Student: The target is a DUF1934 domain-containing protein from Streptococcus: MKIKLENTITIDNQIDVITEEYEAEWVKKGDIHYFSYSNNEKEKVVIKYKENELVMSRFSSPTSVMRFRLKNYDNAKIATPMGLQNLVTKTNHLEMDVQHKKIFLHYDLLIEPETDNILASYQLLLNWFD

The starting nanobody is: QVQLVESGGGLVQPGGSLRLSCAASGIIYRTNIMGWYRQAPGKQRELVARSTSPGNTDYADSVKGRFTISRDNDKSTVYLQMNSLKPEDTAVYYCNILELSPNGLSGTESWGQGTQVTVSS

Predicted complex (target, then binder):
Amino acid sequence: MKIKLENTITIDNQIDVITEEYEAEWVKKGDIHYFSYSNNEKEKVVIKYKENELVMSRFSSPTSVMRFRLKNYDNAKIATPMGLQNLVTKTNHLEMDVQHKKIFLHYDLLIEPETDNILASYQLLLNWFD
Amino acid sequence: QVQLVESGGGLVQPGGSLRLSCAASGIIYRTNIMGWYRQAPGKQRELVARSTSPGNTDYADSVKGRFTISRDNDKSTVYLQMNSLKPEDTAVYYCNILELSPNGLSGTESWGQGTQVTVSS
Repeated sequence: MKIKLENTITIDNQIDVITEEYEAEWVKKGDIHYFSYSNNEKEKVVIKYKENELVMSRFSSPTSVMRFRLKNYDNAKIATPMGLQNLVTKTNHLEMDVQHKKIFLHYDLLIEPETDNILASYQLLLNWFD
Repeated sequence: QVQLVESGGGLVQPGGSLRLSCAASGIIYRTNIMGWYRQAPGKQRELVARSTSPGNTDYADSVKGRFTISRDNDKSTVYLQMNSLKPEDTAVYYCNILELSPNGLSGTESWGQGTQVTVSS
């Protein structure tokens, strides 16, 4: 099957849209959904979705993990050659529509929680299909 | 592809001041974080201060109130004003830039070669 990721990025008043499409696998274990694909750098990416939480793991060296809980601040660990850089996500919207095979994720990226100092804002639409 | 050039290190007495500069060359993606890290002999590299492209700042507790980071986005340059220097501030200071990928899911990092700061009584 395939997964399409459409990310609308807002920085100040400028908007960019980036679309990526990958061959993917989808597995449901109980109430937990797992999506996996190889990115353009040939790294495995796993998206785990349960209730109001999404965790995206990119299996780089070291592994990069971004966590998103609806209406919460969470950690984003960005892999670099010298280790991990810690950033913060603020998740403004997270919704899974299984009928239409979509996940909506809207978040802000910050360097510290509970501030208005947004580095960038993201609207990610994930769509899977055969 | 981004090159970072540090300057301003040196030898100072306790209580003295230094101002470090780091100029970035090349094309820099607009979602970036520039900062200063330091590494003393036998220790791990640690964050000193960082500044985001919109102008947010973050400091290590050990330098709060003594060090001030600033940036000039037009010149792609970040500065570290270091006041009230202590012997424990002795380290190699490295400039760093983290550029987030356009999709925000990954990033790349570039480092300067470092500049020595020595505080001796």

Tutor: Every structure and every effect on binding here comes from computational prediction, not laboratory measurement.

Student: Numbering sequentially along each chain, tell me whether G104A, in the binder's CDR3, affects binding.

Tutor: It seems to: predicted binding improves greatly. Glycine only grazes the target's M66, Y107 and Y122, whereas alanine rests against M66 and Y122. The binder's neighbouring L105 also gains contact with the target's R58 and backbone hydrogen bonds to R58 and S64. The added methyl probably fills a small hydrophobic space and steadies the loop. This candidate becomes the working design.

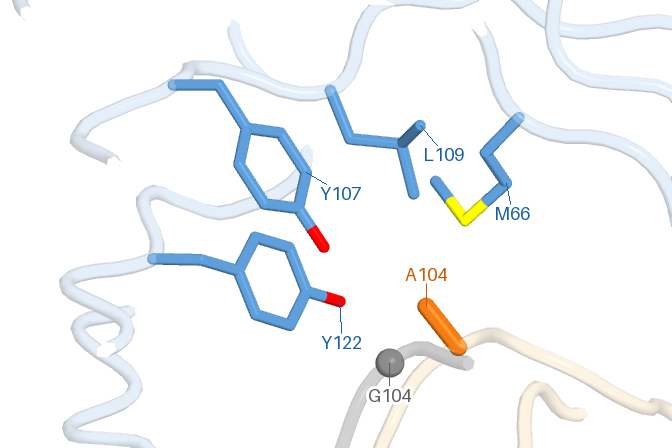
G104A is shown with the old side chain gray, the new one orange, and target residues M66, Y107, L109 and Y122 blue. These views use one predicted model apiece and draw its polar contacts as dashes; some don't hold up in repeat predictions, and the text doesn't count them.

Student: How should T52L, in CDR2, rank against the working design?

Tutor: Below it in predicted binding. Threonine lies against the target's I111 and L119, and leucine keeps both while also reaching N117. Those contacts don't explain the loss, though the longer side chain may fit less comfortably. T52 stays.

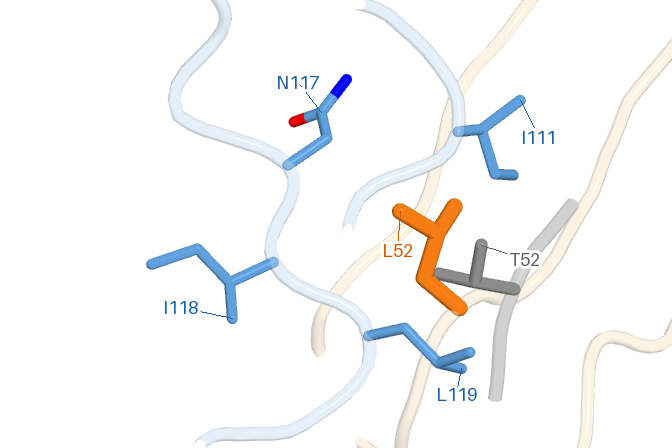
T52L is shown with target residues I111, N117, I118 and L119.

Student: Tell me what N32V, in CDR1, does to affinity.

Tutor: It sharply lowers predicted affinity. Asparagine only brushes the target's L119, and valine makes no consistent contact. Elsewhere, the binder's A104 loses its contact with the target's Y122. That suggests N32 helps indirectly, perhaps by supporting the shape of the binding loops.

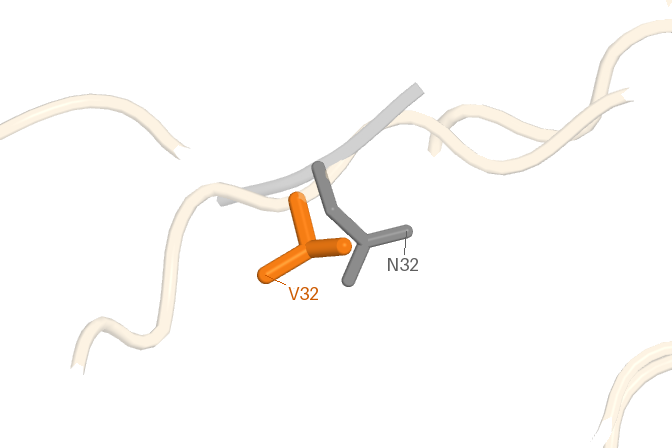
N32V is shown with no target residue close enough to draw.

Student: Should I worry about binding with I33Y, also in CDR1?

Tutor: Yes, binding is predicted to worsen greatly. Isoleucine sits against the target's hydrophobic I111 and L119. With tyrosine, the model finds no reliable bound arrangement, so there are no new contacts to describe. The large ring may not fit where a compact, branched side chain does.

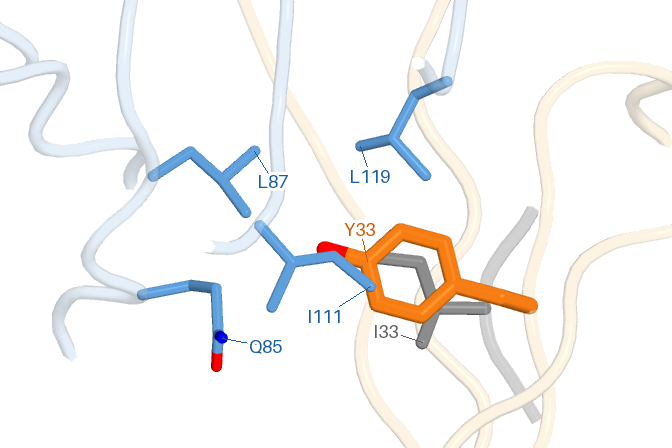
I33Y is shown with target residues Q85, L87, I111 and L119.

Student: Does the candidate with L105K, in CDR3, bind less well than the working design?

Tutor: Yes, it is predicted to. Leucine nestles against the target's M56, R58 and M66. Lysine trades that packing for salt bridges to the target's E20 and E41, keeping the backbone hydrogen bond to R58 but losing the one to S64. The binder's A104 also loses contact with the target's M66, and the binder's N56 loses a hydrogen bond to the target's I118 backbone. The new charge pairs apparently cannot repay these losses.

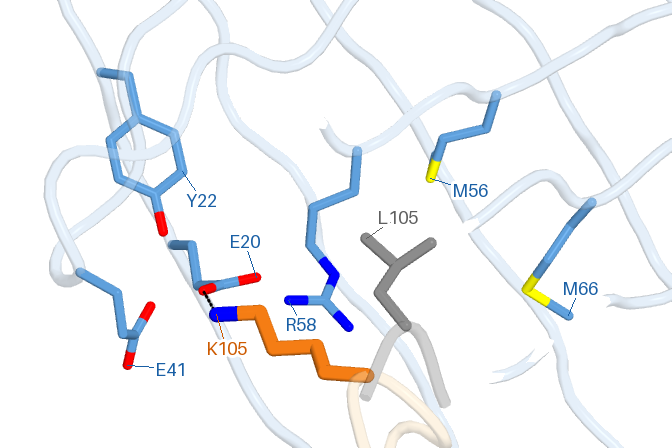
L105K is shown with target residues E20, Y22, E41, M56, R58 and M66.

Student: True or false: R30T, in CDR1, would impair recognition of the target.

Tutor: True, predicted recognition suffers badly. Arginine lies along the target's I11, Q14 and D16, forming a hydrogen bond with Q14 and a salt bridge with D16. Threonine, short and uncharged, scarcely reaches I11 and D16. The binder's P102 gains a backbone hydrogen bond to the target's N7, but that seems too little to compensate.

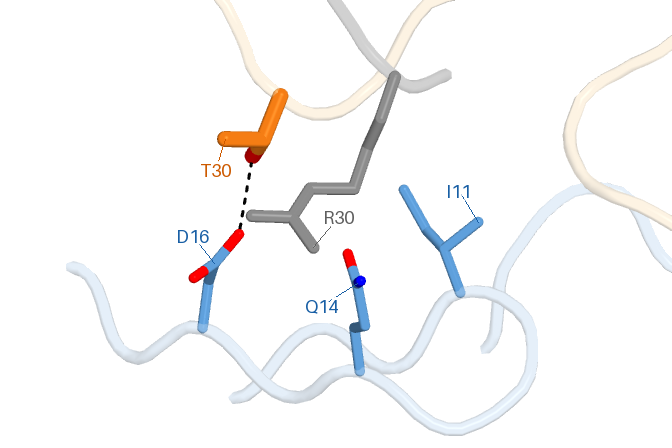
R30T is shown with target residues I11, Q14 and D16.

Student: Tell me whether T31N, next along CDR1, affects binding.

Tutor: It doesn't appear to: predicted binding is about the same. Threonine leans on the target's L119, while asparagine instead meets I11 and hydrogen bonds to Y122. One set of interactions seems to substitute for the other, and the working design keeps T31.

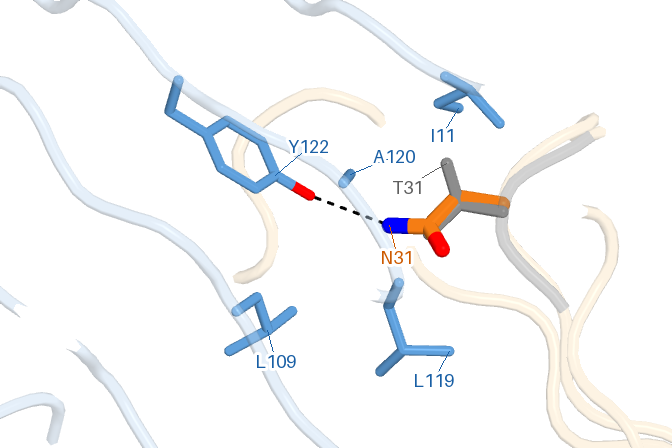
T31N is shown with target residues I11, L109, L119, A120 and Y122.

Student: And where does T31S rank against the working design?

Tutor: Far below it in predicted binding. Serine keeps threonine's hydroxyl but lacks its methyl, and firm contact with the target's L119 gives way to faint contact with I11, L119, A120 and Y122. Since asparagine is tolerated, this position probably needs enough side chain to engage the target, whether or not it includes a methyl.

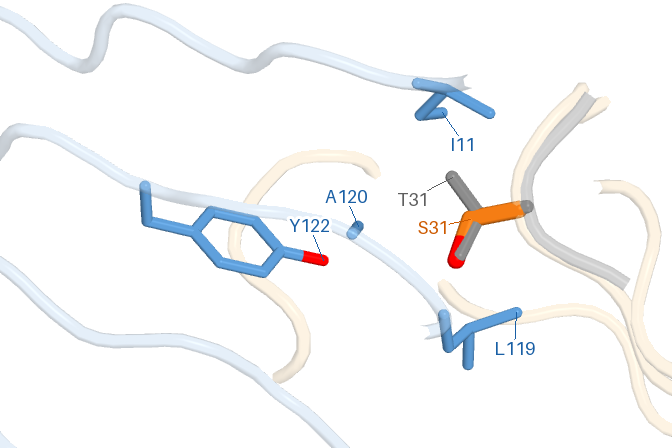
T31S is shown with target residues I11, L119, A120 and Y122.

Student: What does R30N do to affinity?

Tutor: It lowers predicted affinity. Asparagine only skims the target's I11, and arginine's hydrogen bond to Q14 and salt bridge to D16 are gone. As with threonine, polarity alone seems a poor replacement for reach and positive charge.

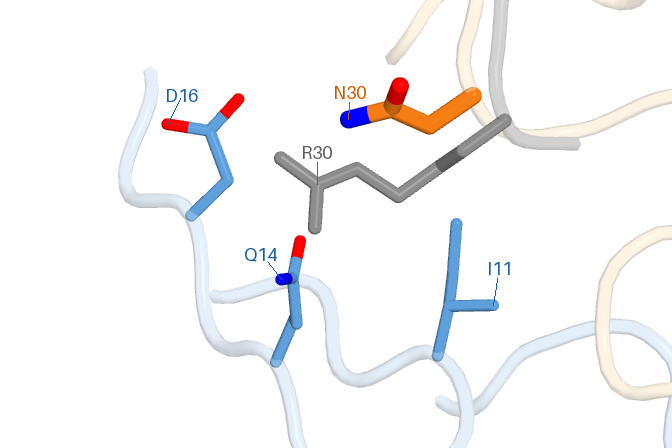
R30N is shown with target residues I11, Q14 and D16.

Student: Is S106N, in CDR3, any cause for concern?

Tutor: Yes, binding is predicted to worsen. Serine sits lightly beside the target's R58, I78 and A79, while asparagine presses against R58 and hydrogen bonds to it. That apparent gain doesn't explain the result. In general, a new hydrogen bond need not pay off, because both partners give up bonds to water to form it.

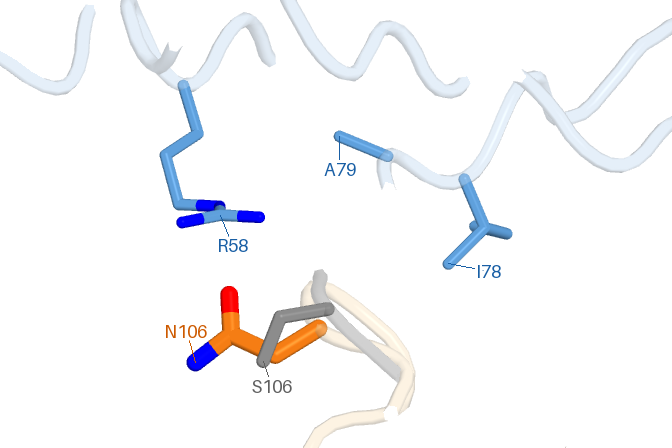
S106N is shown with target residues R58, I78 and A79.

Student: Does the candidate with G107V, in the same loop, bind less well than the working design?

Tutor: Yes, far less well in the prediction. Glycine makes a backbone-to-backbone hydrogen bond with the target's A79, and the valine candidate cannot be placed with confidence. Such a close approach may leave no room for a branched side chain, or may require a backbone shape that valine resists.

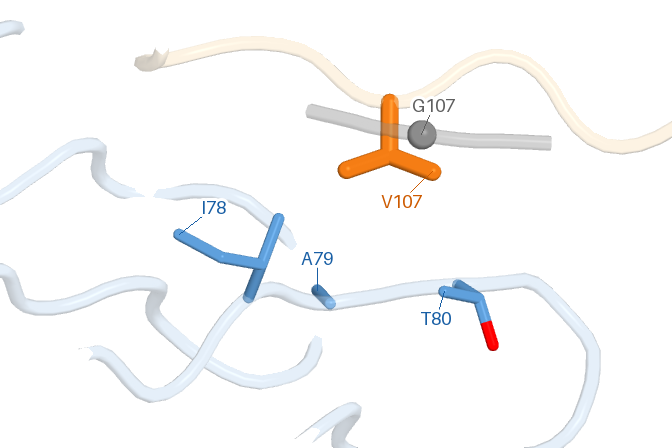
G107V is shown with target residues I78, A79 and T80.

Student: True or false: L98N, in CDR3, would impair recognition.

Tutor: True, and the predicted loss is large. Leucine rests against the target's Q85, but with asparagine the bound arrangement is too uncertain to read. Although glutamine ends in a polar group, its stem offers a nonpolar surface, which leucine may cover better than a small amide can.

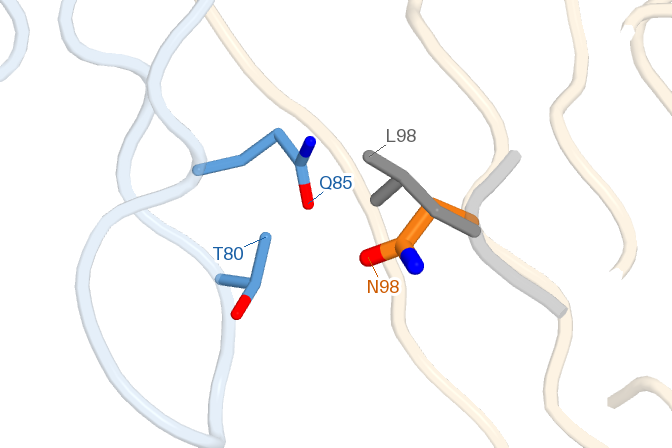
L98N is shown with target residues T80 and Q85.

Student: Tell me whether E109S, later in CDR3, affects binding.

Tutor: It seems to: predicted binding weakens. Glutamate lies against the target's T80 and Q85 and hydrogen bonds to both. Serine makes only glancing contact with T80 and M82, and is probably too short to supply those bonds.

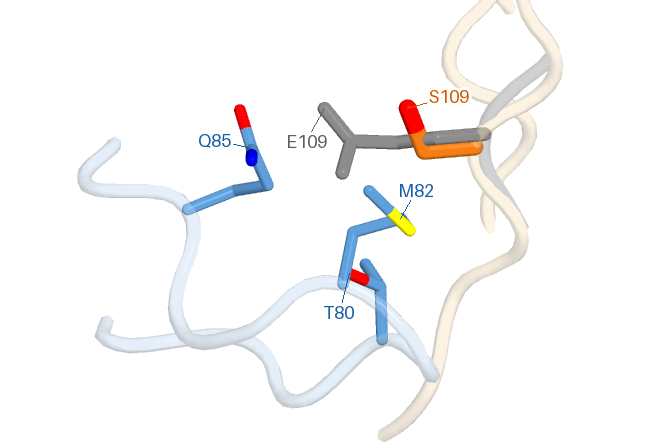
E109S is shown with target residues T80, M82 and Q85.

Student: How should the neighbouring change, T108N, rank against the working design?

Tutor: Above it in predicted binding. Both threonine and asparagine merely brush the target's T80 and P81, so the contacts don't reveal why. An effect on the shape of CDR3 is possible. T108N joins G104A in the working design.

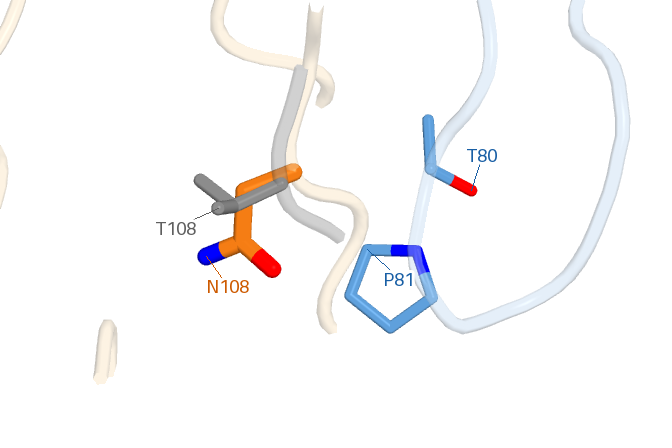
T108N is shown with target residues T80 and P81.

Student: Back in CDR1, tell me what R30K does to affinity.

Tutor: It leaves predicted affinity about unchanged. Lysine gives up arginine's contacts with the target's I11 and Q14 but keeps the salt bridge to D16. The binder's T52 also gains a hydrogen bond to the target's I118 backbone. Set beside threonine and asparagine, this suggests that a positive charge reaching D16 matters most. The working design keeps R30.

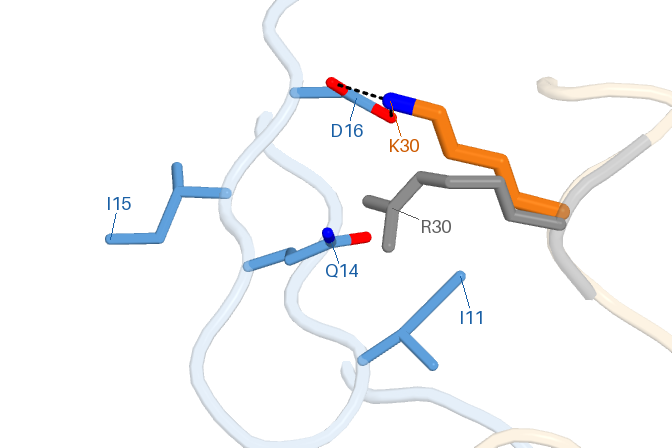
R30K is shown with target residues I11, Q14, I15 and D16.

Student: Should I worry about binding with P54A, in CDR2?

Tutor: No, it is predicted to enhance binding. Proline sits against the target's I11 and L119, whereas alanine only grazes I11, D12, I118 and L119. Lighter contact doesn't itself explain the gain, but removing proline's ring may let the loop settle more favorably. P54A is carried into the working design.

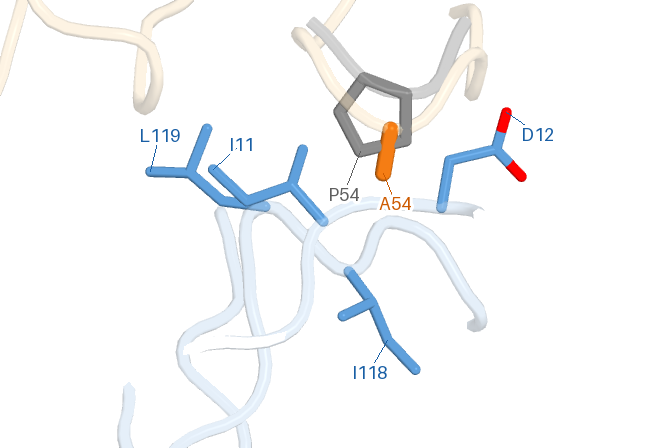
P54A is shown with target residues I11, D12, I118 and L119.

Student: Does the candidate with N103S, in CDR3, bind less well than that design?

Tutor: Yes, its predicted binding is weaker. Asparagine hydrogen bonds to the target's E20, while serine loses that bond and only skirts N7, M66 and Y107. The shorter side chain probably cannot reach the glutamate, so N103 stays.

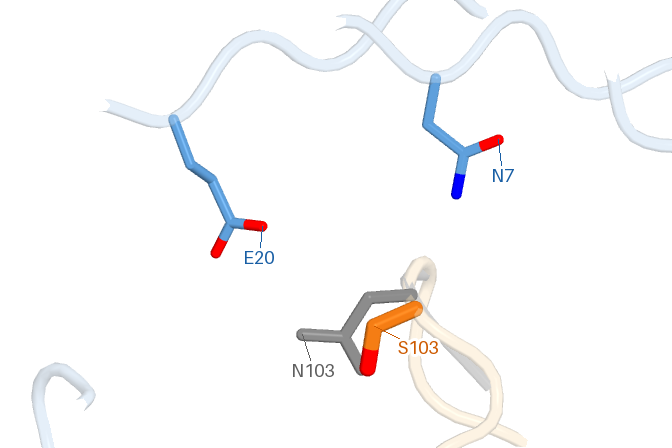
N103S is shown with target residues N7 and E20.

Student: Which design comes out best overall?

Tutor: The one carrying P54A, G104A and T108N. It is predicted to bind far better than the starting nanobody, and its interface is modelled with confidence. Its sequence is: QVQLVESGGGLVQPGGSLRLSCAASGIIYRTNIMGWYRQAPGKQRELVARSTSAGNTDYADSVKGRFTISRDNDKSTVYLQMNSLKPEDTAVYYCNILELSPNALSGNESWGQGTQVTVSS

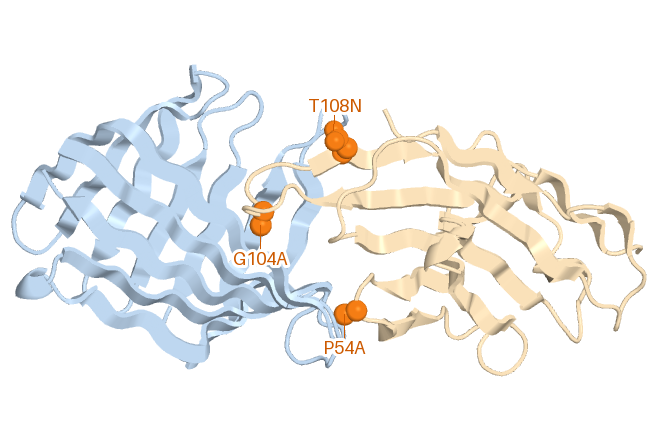
The final complex is shown with the target pale blue, the binder pale orange, and the side chains changed by P54A, G104A and T108N as orange spheres.

Student: So what does this target want from a binder?

Tutor: The predictions favor closely fitted nonpolar side chains. In the binder's CDR3, that means alanine at 104 against the target's M66 and Y122, leucine at 105 against M56, R58 and M66, and leucine at 98 against Q85. The binder's compact T31, I33 and T52 cover the patch formed by the target's I111 and L119, with asparagine also acceptable at 31. The binder's L100, P102 and W111 add hydrophobic contact, though no change tests them.

Around this packing, the predictions favor polar groups long enough to reach their target partners: arginine or lysine at binder position 30 for D16, asparagine at 103 for E20, and glutamate at 109 for Q85. Glycine suits 107, where the backbone bonds to the target's A79. They also prefer the binder's N32, A54, S106 and N108, for reasons their light contacts leave unclear.

They disfavor extra bulk at binder positions 33, 52 and 107, polar or charged replacements for the leucines at 98 and 105, and side chains too short to keep their contacts at 30, 31, 103 and 109. A new salt bridge or hydrogen bond is no guarantee of better predicted binding, especially when it costs existing packing.